The starting design is a nanobody that sits against two helices and an adjoining loop of its target, the bacterial sigma 54 modulation protein / S30EA ribosomal protein. Every structure and outcome here comes from a computational model and may not reflect real binding.

Target sequence: MNIDIRAGDLTPTQAREMSTTVRNALRDVGHRIARVVVRVSALAGKRHAARNCVIEVHMTDGHVEYVEERQRRLGSALRRAVRRAWQAAARWVALQLPKRQTLRLPRRQTH

Starting nanobody, numbered sequentially rather than by an antibody scheme: QVQLQESGGGLVQPGGSLRLSCAASGTISTVFDMGWYRQAPGKERELVASIDNNDKPEYAESVEGRFTISRDNVKNTLYLQMNSLKPEDTAMYYCRDEATDSWGQGTQVTVSS

Structure prediction before any mutation:
Amino acid sequence: MNIDIRAGDLTPTQAREMSTTVRNALRDVGHRIARVVVRVSALAGKRHAARNCVIEVHMTDGHVEYVEERQRRLGSALRRAVRRAWQAAARWVALQLPKRQTLRLPRRQTH
Amino acid sequence: QVQLQESGGGLVQPGGSLRLSCAASGTISTVFDMGWYRQAPGKERELVASIDNNDKPEYAESVEGRFTISRDNVKNTLYLQMNSLKPEDTAMYYCRDEATDSWGQGTQVTVSS
């Protein structure tokens, strides 16, 4: 799993910590993930400064999951975004199982 | 994994001060927040103060102006300076590391007349 952190205002230490966070959050589906792209930006025009965190999960089968989180704080944006990225990837993997039992996926499941 | 240990609690009279410390066993996160929470008997645990990756603090309205959160990244320690303490501040105080979703064991603060 290749992880690409794209943010103009992060230190190398912050980028490394973010990459570790993503890898740990996606560990149990990581063998089905080819690449993860994380984009962090500041949102203009908000009442308070906000962080926008976008995660693209490129699956080994060519499928792409896309999540976007907006929070006041970098850590909150990342944590919420990786949780939703994991949920989306895990749901996709479950749908690809050839077994007798196609999982009945809930409309919105939070883990 | 990060272990957190709170200290500095105790019994104090109204109007008094305490300084809480939270020692982390490892390097404090450069991305995630740290915070102080409190829980009084029979109540839900509530956020008291948090500090972000740029050391920007936020406070619960009930403590703003009286409490100050800070951290020392060399010592890997989070602090809560509590001034002008009131009986309503009586609670178990917990440190939280959002990076690992870790909590300390808590330190008791009792403000008694």
């Amino acid at each position: 799993m290749n992880i690409d952190i794209r943010a103009g205002d992060l230190t190398p230490t912050q980028a490394r910590e973010m990459s570790t966070t993503v890898r740990n959050a996606l560990r149990d589906v990581g063998h089905r993930i080819a690449r993860v792209v994380v984009r962090v930006s500041a949102l203009a025009g908000k009442r308070h400064a906000a962080r926008n965190c976008v995660i693209e999960v490129h699956m080994t089968d060519g499928h792409v999951e896309y999540v976007e989180e907006r929070q006041r704080r970098l850590g909150s944006a990342l944590r919420r975004a990786v949780r939703r990225a994991w949920q989306a990837a895990a749901r996709w993997v479950a749908l690809q199982l050839p077994k007798r039992q196609t999982l009945r996926l809930p409309r919105r499941q939070t883990h | 994994q990060v272990q957190l240990q709170e200290s500095g609690g105790g019994l104090v009279q109204p109007g008094g001060s305490l300084r809480l410390s939270c020692a982390a066993s490892g390097t404090i996160s450069t991305v995630f927040d740290m915070g102080w929470y409190r829980q009084a008997p029979g109540k839900e645990r509530e956020l008291v103060a948090s500090i972000d990756n740029n050391d920007k603090p936020e406070y619960a309205e009930s403590v703003e102006g009286r409490f100050t959160i800070s951290r020392d990244n060399v010592k890997n320690t989070l602090y809560l300076q509590m001034n002008s303490l009131k009986p309503e501040d009586t609670a178990m105080y917990y440190c939280r590391d959002e990076a690992t979703d870790s909590w300390g064991q808590g330190t008791q603060v009792t403000v008694s007349s």

In CDR1, the nanobody's Ser29 and Thr30 hydrogen-bond to the target's Glu17, while Val31 and Phe32 lie across the helices. Asp33 and the CDR2 residues Asp52 and Glu58 gather around the target's Arg73, and in CDR3 the backbone of Glu98 hydrogen-bonds to the target's Arg79. Each variant swaps nanobody residues in the parent, the best design up to that point.

## Variant 1: position 52

In the Asp52→Tyr variant, predicted recognition of the target is far poorer than in the parent. Asp52 rests against the target's Arg73, and with tyrosine there the model finds no reliable binding mode. A large neutral ring probably fits badly among the acids surrounding this arginine.

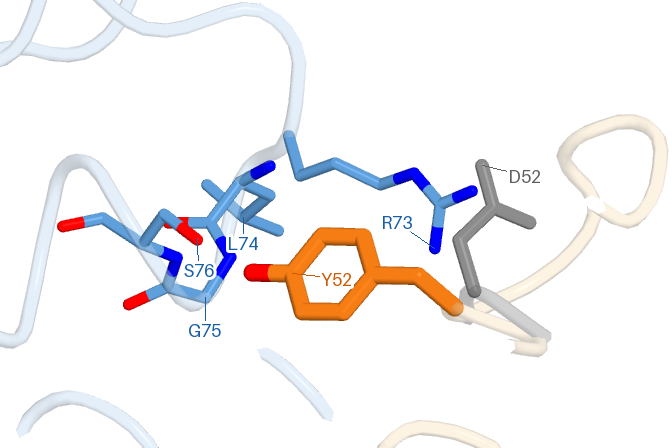
Asp52→Tyr laid onto the parent's pose near target Arg73 and Leu74, with the old side chain gray, the new one orange and target residues blue. These views use one predicted model apiece and draw its polar contacts as dashes; the description keeps to bonds found in a majority of the models.

## Variant 2: positions 29, 32 and 33

With Ser29→Ala + Phe32→Leu + Asp33→Lys, the forecast is a large loss of binding. No convincing complex emerges. Alanine lacks the hydroxyl that bonds to the target's Glu17, leucine offers the helices less surface, and lysine puts a positive charge where Asp33 pairs with Arg73. Any of these could be responsible.

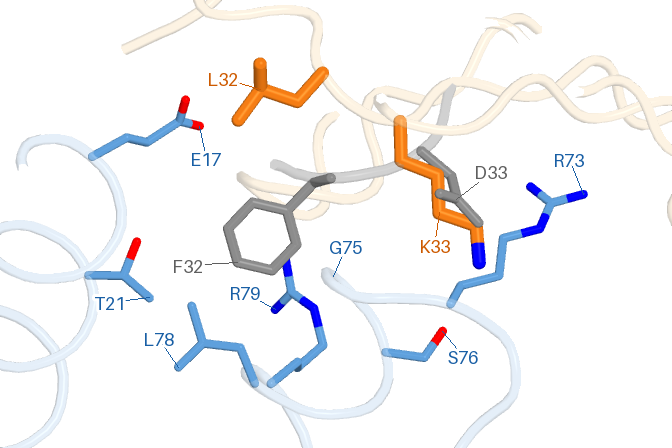
Phe32→Leu and Asp33→Lys overlaid on the parent's pose, with target Thr21, Arg73, Leu78 and Arg79.

## Variant 3: position 31

The Val31→Ile swap leaves predicted affinity about where it was. Like valine, isoleucine nestles against the target's Gln14, Glu17, Met18 and Leu74 and makes a backbone-to-backbone hydrogen bond with Gly75. The extra carbon finds no new partner, and the nanobody's Arg96 now lies near the like-charged target Arg79. The parent keeps valine.

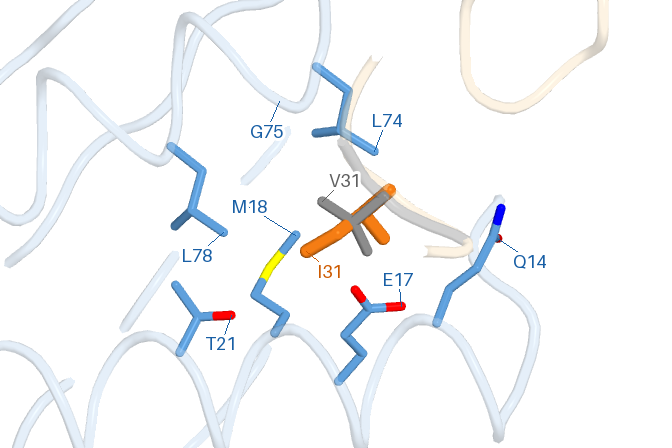
Val31→Ile among target Gln14, Glu17, Met18 and Leu74.

## Variant 4: position 51

The Ile51→Met variant is expected to recognize the target less well than the parent. This CDR2 isoleucine only grazes the target's Arg73, yet with methionine the placement becomes uncertain. So faint a contact does not explain the loss.

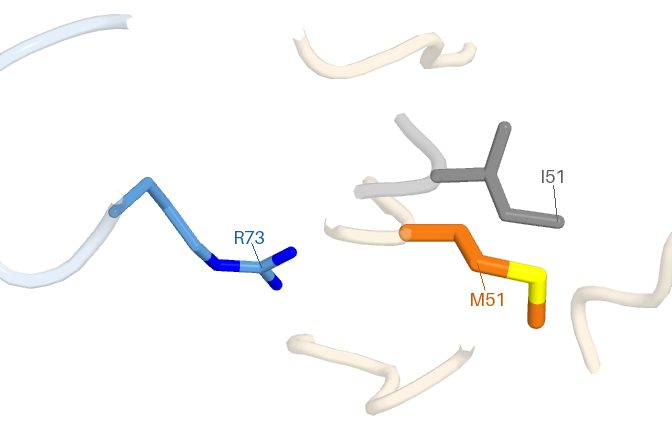
Ile51→Met near target Arg73.

## Variant 5: positions 30 and 52

If Thr30→Val + Asp52→Tyr is introduced, modelled binding suffers badly. Valine removes the hydroxyl that bonds to the target's Glu17, tyrosine again replaces the acid beside Arg73, and no dependable pose results. Since Asp52→Tyr causes a large loss alone, this says little about valine.

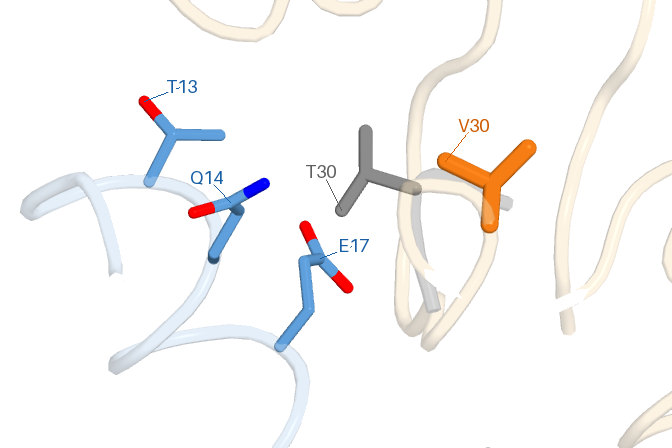
Thr30→Val beside target Thr13, Gln14 and Glu17.

## Variant 6: positions 29, 31 and 33

Ser29→Tyr + Val31→Met + Asp33→Trp severely compromises predicted affinity. The model cannot place the nanobody with confidence. All three side chains grow, at positions already touching the target's Glu17, Met18 or Arg73, and the Asp33 salt bridge is no longer possible. Crowding and lost charge are both plausible causes.

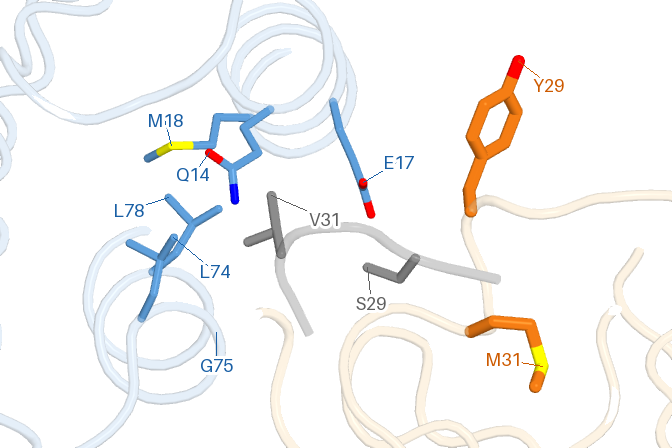
Val31→Met and Ser29→Tyr laid onto the parent's pose, with target Gln14, Glu17, Met18 and Leu74.

## Variant 7: position 58

In the Glu58→Trp variant, computed recognition falls below the parent's. Glu58 lies against the target's Arg73 and forms a salt bridge with it, whereas the tryptophan version has no well-defined pose. Aromatic rings can stack on arginine, but here that seems a poor substitute for an opposite charge.

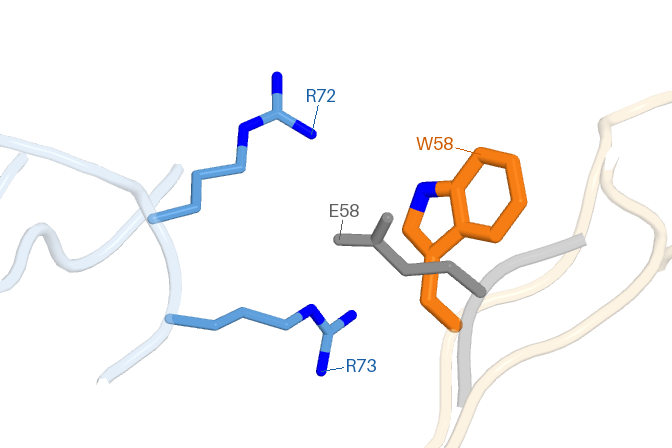
Glu58→Trp next to target Arg72 and Arg73.

## Variant 8: positions 50, 51 and 99

With Ser50→Glu + Ile51→Glu + Ala99→Met, the predicted verdict is little change. Both glutamates merely brush the target's Arg73, as their predecessors do, and Met99 skims Glu17 but no longer Arg79. Elsewhere the nanobody's Asn54 gains a hydrogen bond to Gln14, while Glu58 stops packing against Arg73. The added acids form no salt bridge, and the parent stays.

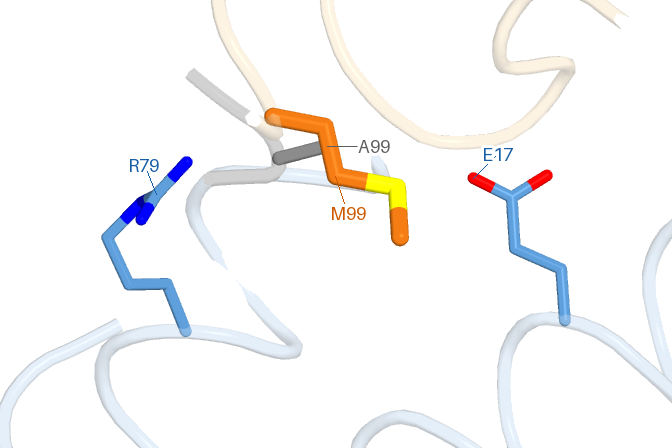
Ala99→Met with target Glu17 and Arg79.

## Variant 9: positions 33 and 99

Asp33→Phe + Ala99→Val sharply lowers expected affinity. No trustworthy pose remains. Ala99 is peripheral, so the likelier cause is losing the salt bridge from Asp33 to the target's Arg73, though neither swap is tested alone.

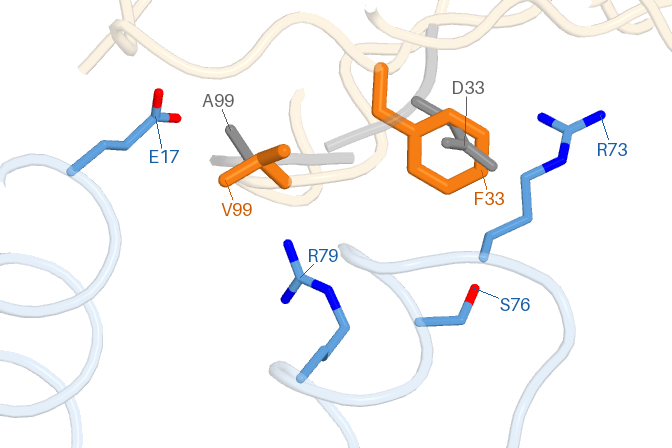
Asp33→Phe and Ala99→Val overlaid on the parent's pose, with target Glu17, Arg73 and Arg79.

## Variant 10: positions 30 and 98

In the Thr30→Val + Glu98→Asp variant, predicted recognition improves on the parent's. Val30 gives up threonine's side-chain hydrogen bond to the target's Glu17, but keeps the backbone bonds to Gln14 and Glu17 and now packs against Thr13 and Gln14. Asp98 retains its backbone bond to Arg79 and adds a salt bridge, perhaps because the shorter side chain positions the charge better. Either swap may supply the gain, and both pass into the new parent.

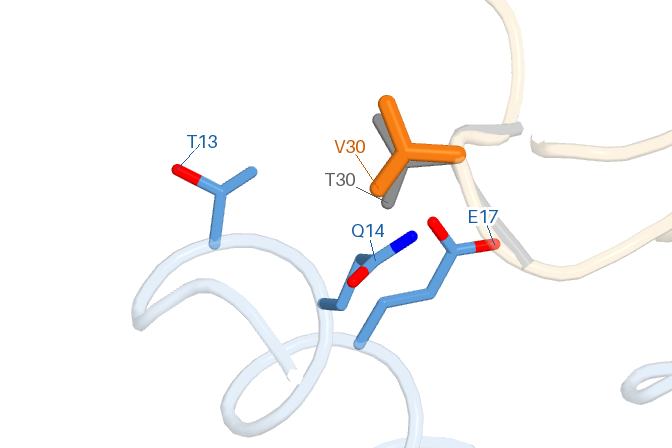
Thr30→Val against target Thr13, Gln14 and Glu17.

## Variant 11: positions 32, 33 and 98

If Phe32→Leu + Asp33→Tyr + Asp98→Trp is introduced, binding is predicted to be greatly impaired. The nanobody has no settled position. The swaps remove the acids paired with the target's Arg73 and Arg79 and shrink the side chain lying on the helices, so the blame cannot be narrowed down.

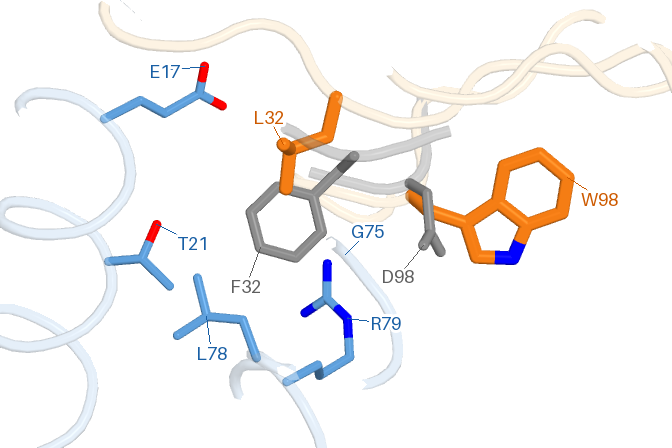
Phe32→Leu and Asp98→Trp laid onto the parent's pose, with target Thr21, Leu78 and Arg79.

## Variant 12: position 32

The Phe32→Asp swap cuts modelled affinity steeply. Phenylalanine covers the target's Thr21, Gly75, Leu78 and Arg79, and without it no credible complex forms. Despite the nearby arginine, this spot appears to need a broad nonpolar surface, which a small charged residue cannot provide.

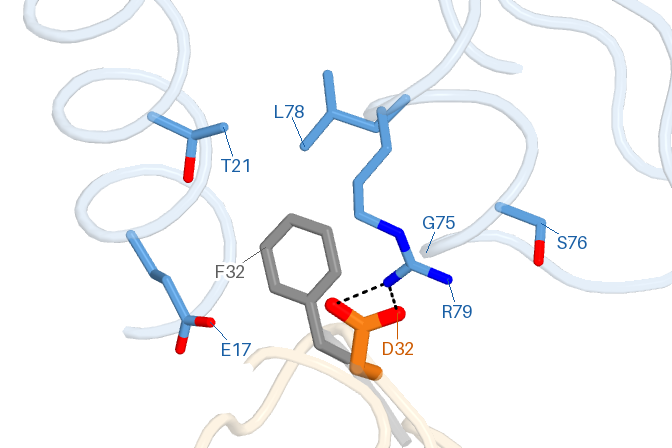
Phe32→Asp among target Thr21, Gly75, Leu78 and Arg79.

## Variant 13: positions 32 and 58

In the Phe32→Tyr + Glu58→Gln variant, expected recognition is much poorer than in the parent. These small chemical changes leave the pose unresolved. Tyrosine's hydroxyl may not suit the largely nonpolar patch, and neutral glutamine cannot keep the salt bridges that Glu58 now makes with the target's Arg72 and Arg73. Either or both could matter.

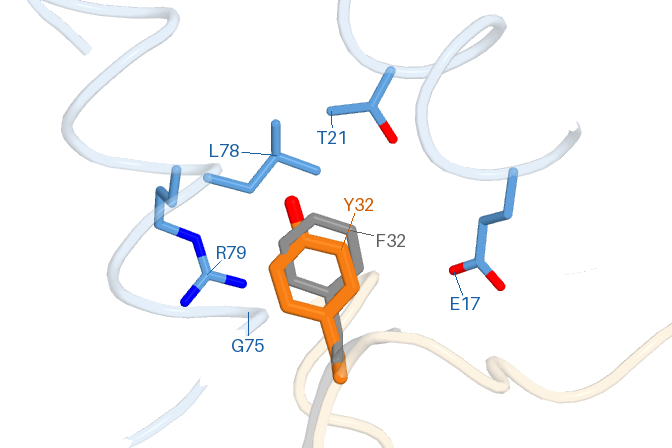
Phe32→Tyr near target Thr21, Gly75, Leu78 and Arg79.

## Variant 14: positions 29, 99 and 101

With Ser29→Ala + Ala99→Gly + Asp101→Thr, the model predicts a large drop in binding. It offers no firm pose. Ala99 hardly reaches the target and Asp101 has no consistent contact, so suspicion falls on the Ser29 hydrogen bond to the target's Glu17. An indirect effect on CDR3's shape is also possible.

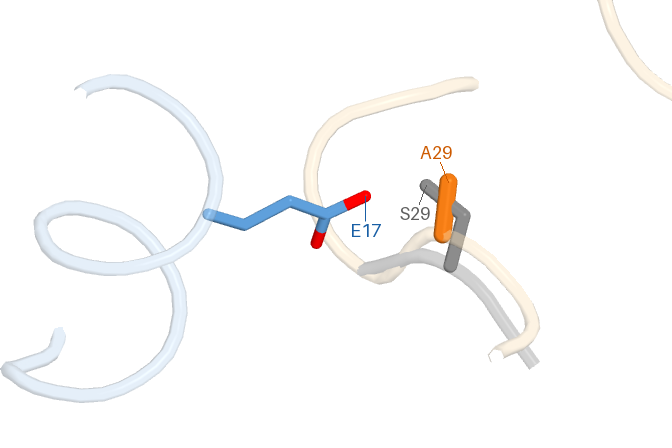
Ser29→Ala beside target Glu17.

## Variant 15: position 53

The Asn53→Gly swap greatly boosts predicted affinity. Asparagine packs against the target's Leu74, while glycine only lightly touches Gln14. The new contacts come from its CDR2 neighbors: Asn54 hydrogen-bonds to Gln14, and the backbone of Lys56 to Arg73. Glycine may relieve crowding or allow a backbone turn that lets the loop settle closer. This becomes the parent.

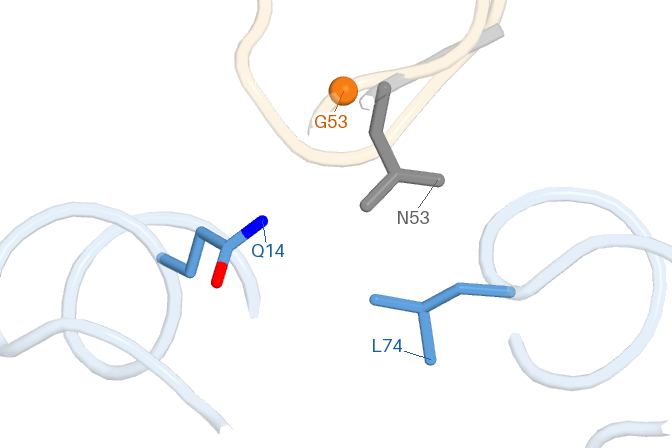
Asn53→Gly with target Gln14 and Leu74.

## Variant 16: positions 54, 56 and 99

In the Asn54→Asp + Lys56→Arg + Ala99→Gly variant, computed recognition is better than in the parent. Asp54 trades the hydrogen bond to the target's Gln14 for a salt bridge with Arg51, on a strand. Arg56 gives up lysine's backbone bond to Arg73, but lies against His48 and hydrogen-bonds to the backbone of Arg72, despite nearing that residue's positive charge. Gly99, like alanine, just skims Arg79.

Elsewhere, the backbones of Val31 and Gly53 bond to the target's Glu17 and Gln14 respectively, and Phe32 regains its packing on Leu78, while Asp52 loses a salt bridge it had picked up with Arg73. CDR2's wider reach plausibly explains the gain, but no swap is isolated. All three carry forward.

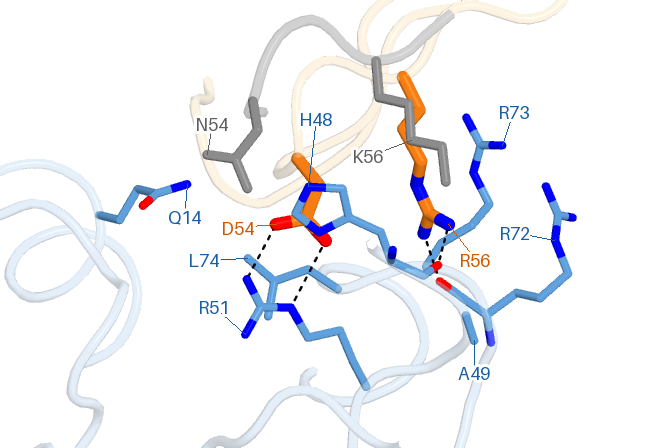
Lys56→Arg and Asn54→Asp with target His48, Arg51, Arg72 and Arg73.

## Variant 17: positions 30, 31 and 54

If Val30→Ser + Val31→Phe + Asp54→Gly is introduced, predicted binding deteriorates sharply. No clear binding mode survives. Serine offers less surface to the target's Thr13 and Gln14, phenylalanine may be too large for the niche by Met18 and Leu74, and glycine cannot pair with Arg51. Their separate effects are unknown.

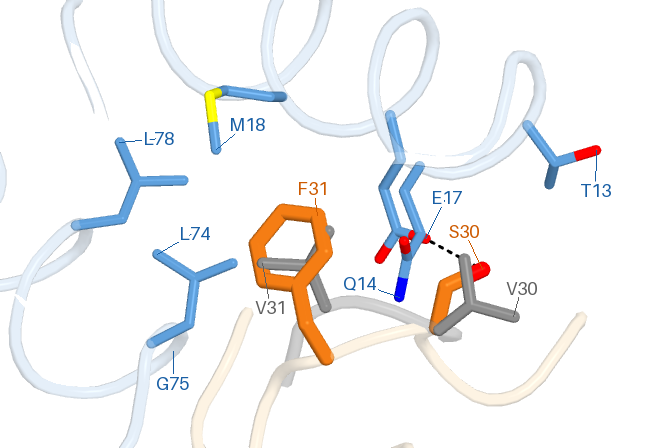
Val31→Phe and Val30→Ser among target Thr13, Gln14, Met18 and Leu74.

## The final design and the target's preferences

Variant 16 is the best overall, with a confidently modelled interface and far better predicted binding than the start. It carries Thr30→Val + Asn53→Gly + Asn54→Asp + Lys56→Arg + Glu98→Asp + Ala99→Gly.

Final nanobody: QVQLQESGGGLVQPGGSLRLSCAASGTISVVFDMGWYRQAPGKERELVASIDGDDRPEYAESVEGRFTISRDNVKNTLYLQMNSLKPEDTAMYYCRDDGTDSWGQGTQVTVSS

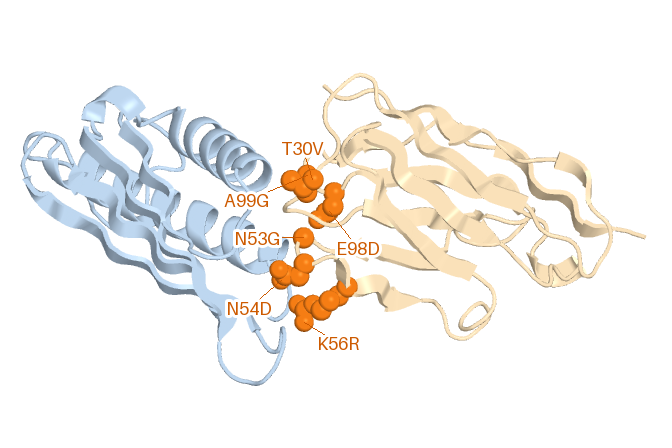
The final complex, with the target pale blue, the nanobody pale orange and side chains that differ from the start as orange spheres.

Against the target's helices, the predictions favor a closely fitted CDR1: serine at 29 to bond with Glu17, valine at 30, valine or isoleucine at 31, and phenylalanine at 32. Around the target's arginines they favor acids, with Asp33, Asp52 and Glu58 at Arg73, Glu58 also at Arg72, Asp54 at Arg51 and Asp98 at Arg79. In CDR2, glycine at 53 is the one swap shown to help by itself, and arginine at 56 extends the interface to His48.

The predictions argue against putting aromatic rings in place of the acids around Arg73, or a charge in place of Phe32. Replacing Ser29 or putting much bulkier residues at 31 also looks risky, though that evidence comes only from combined swaps.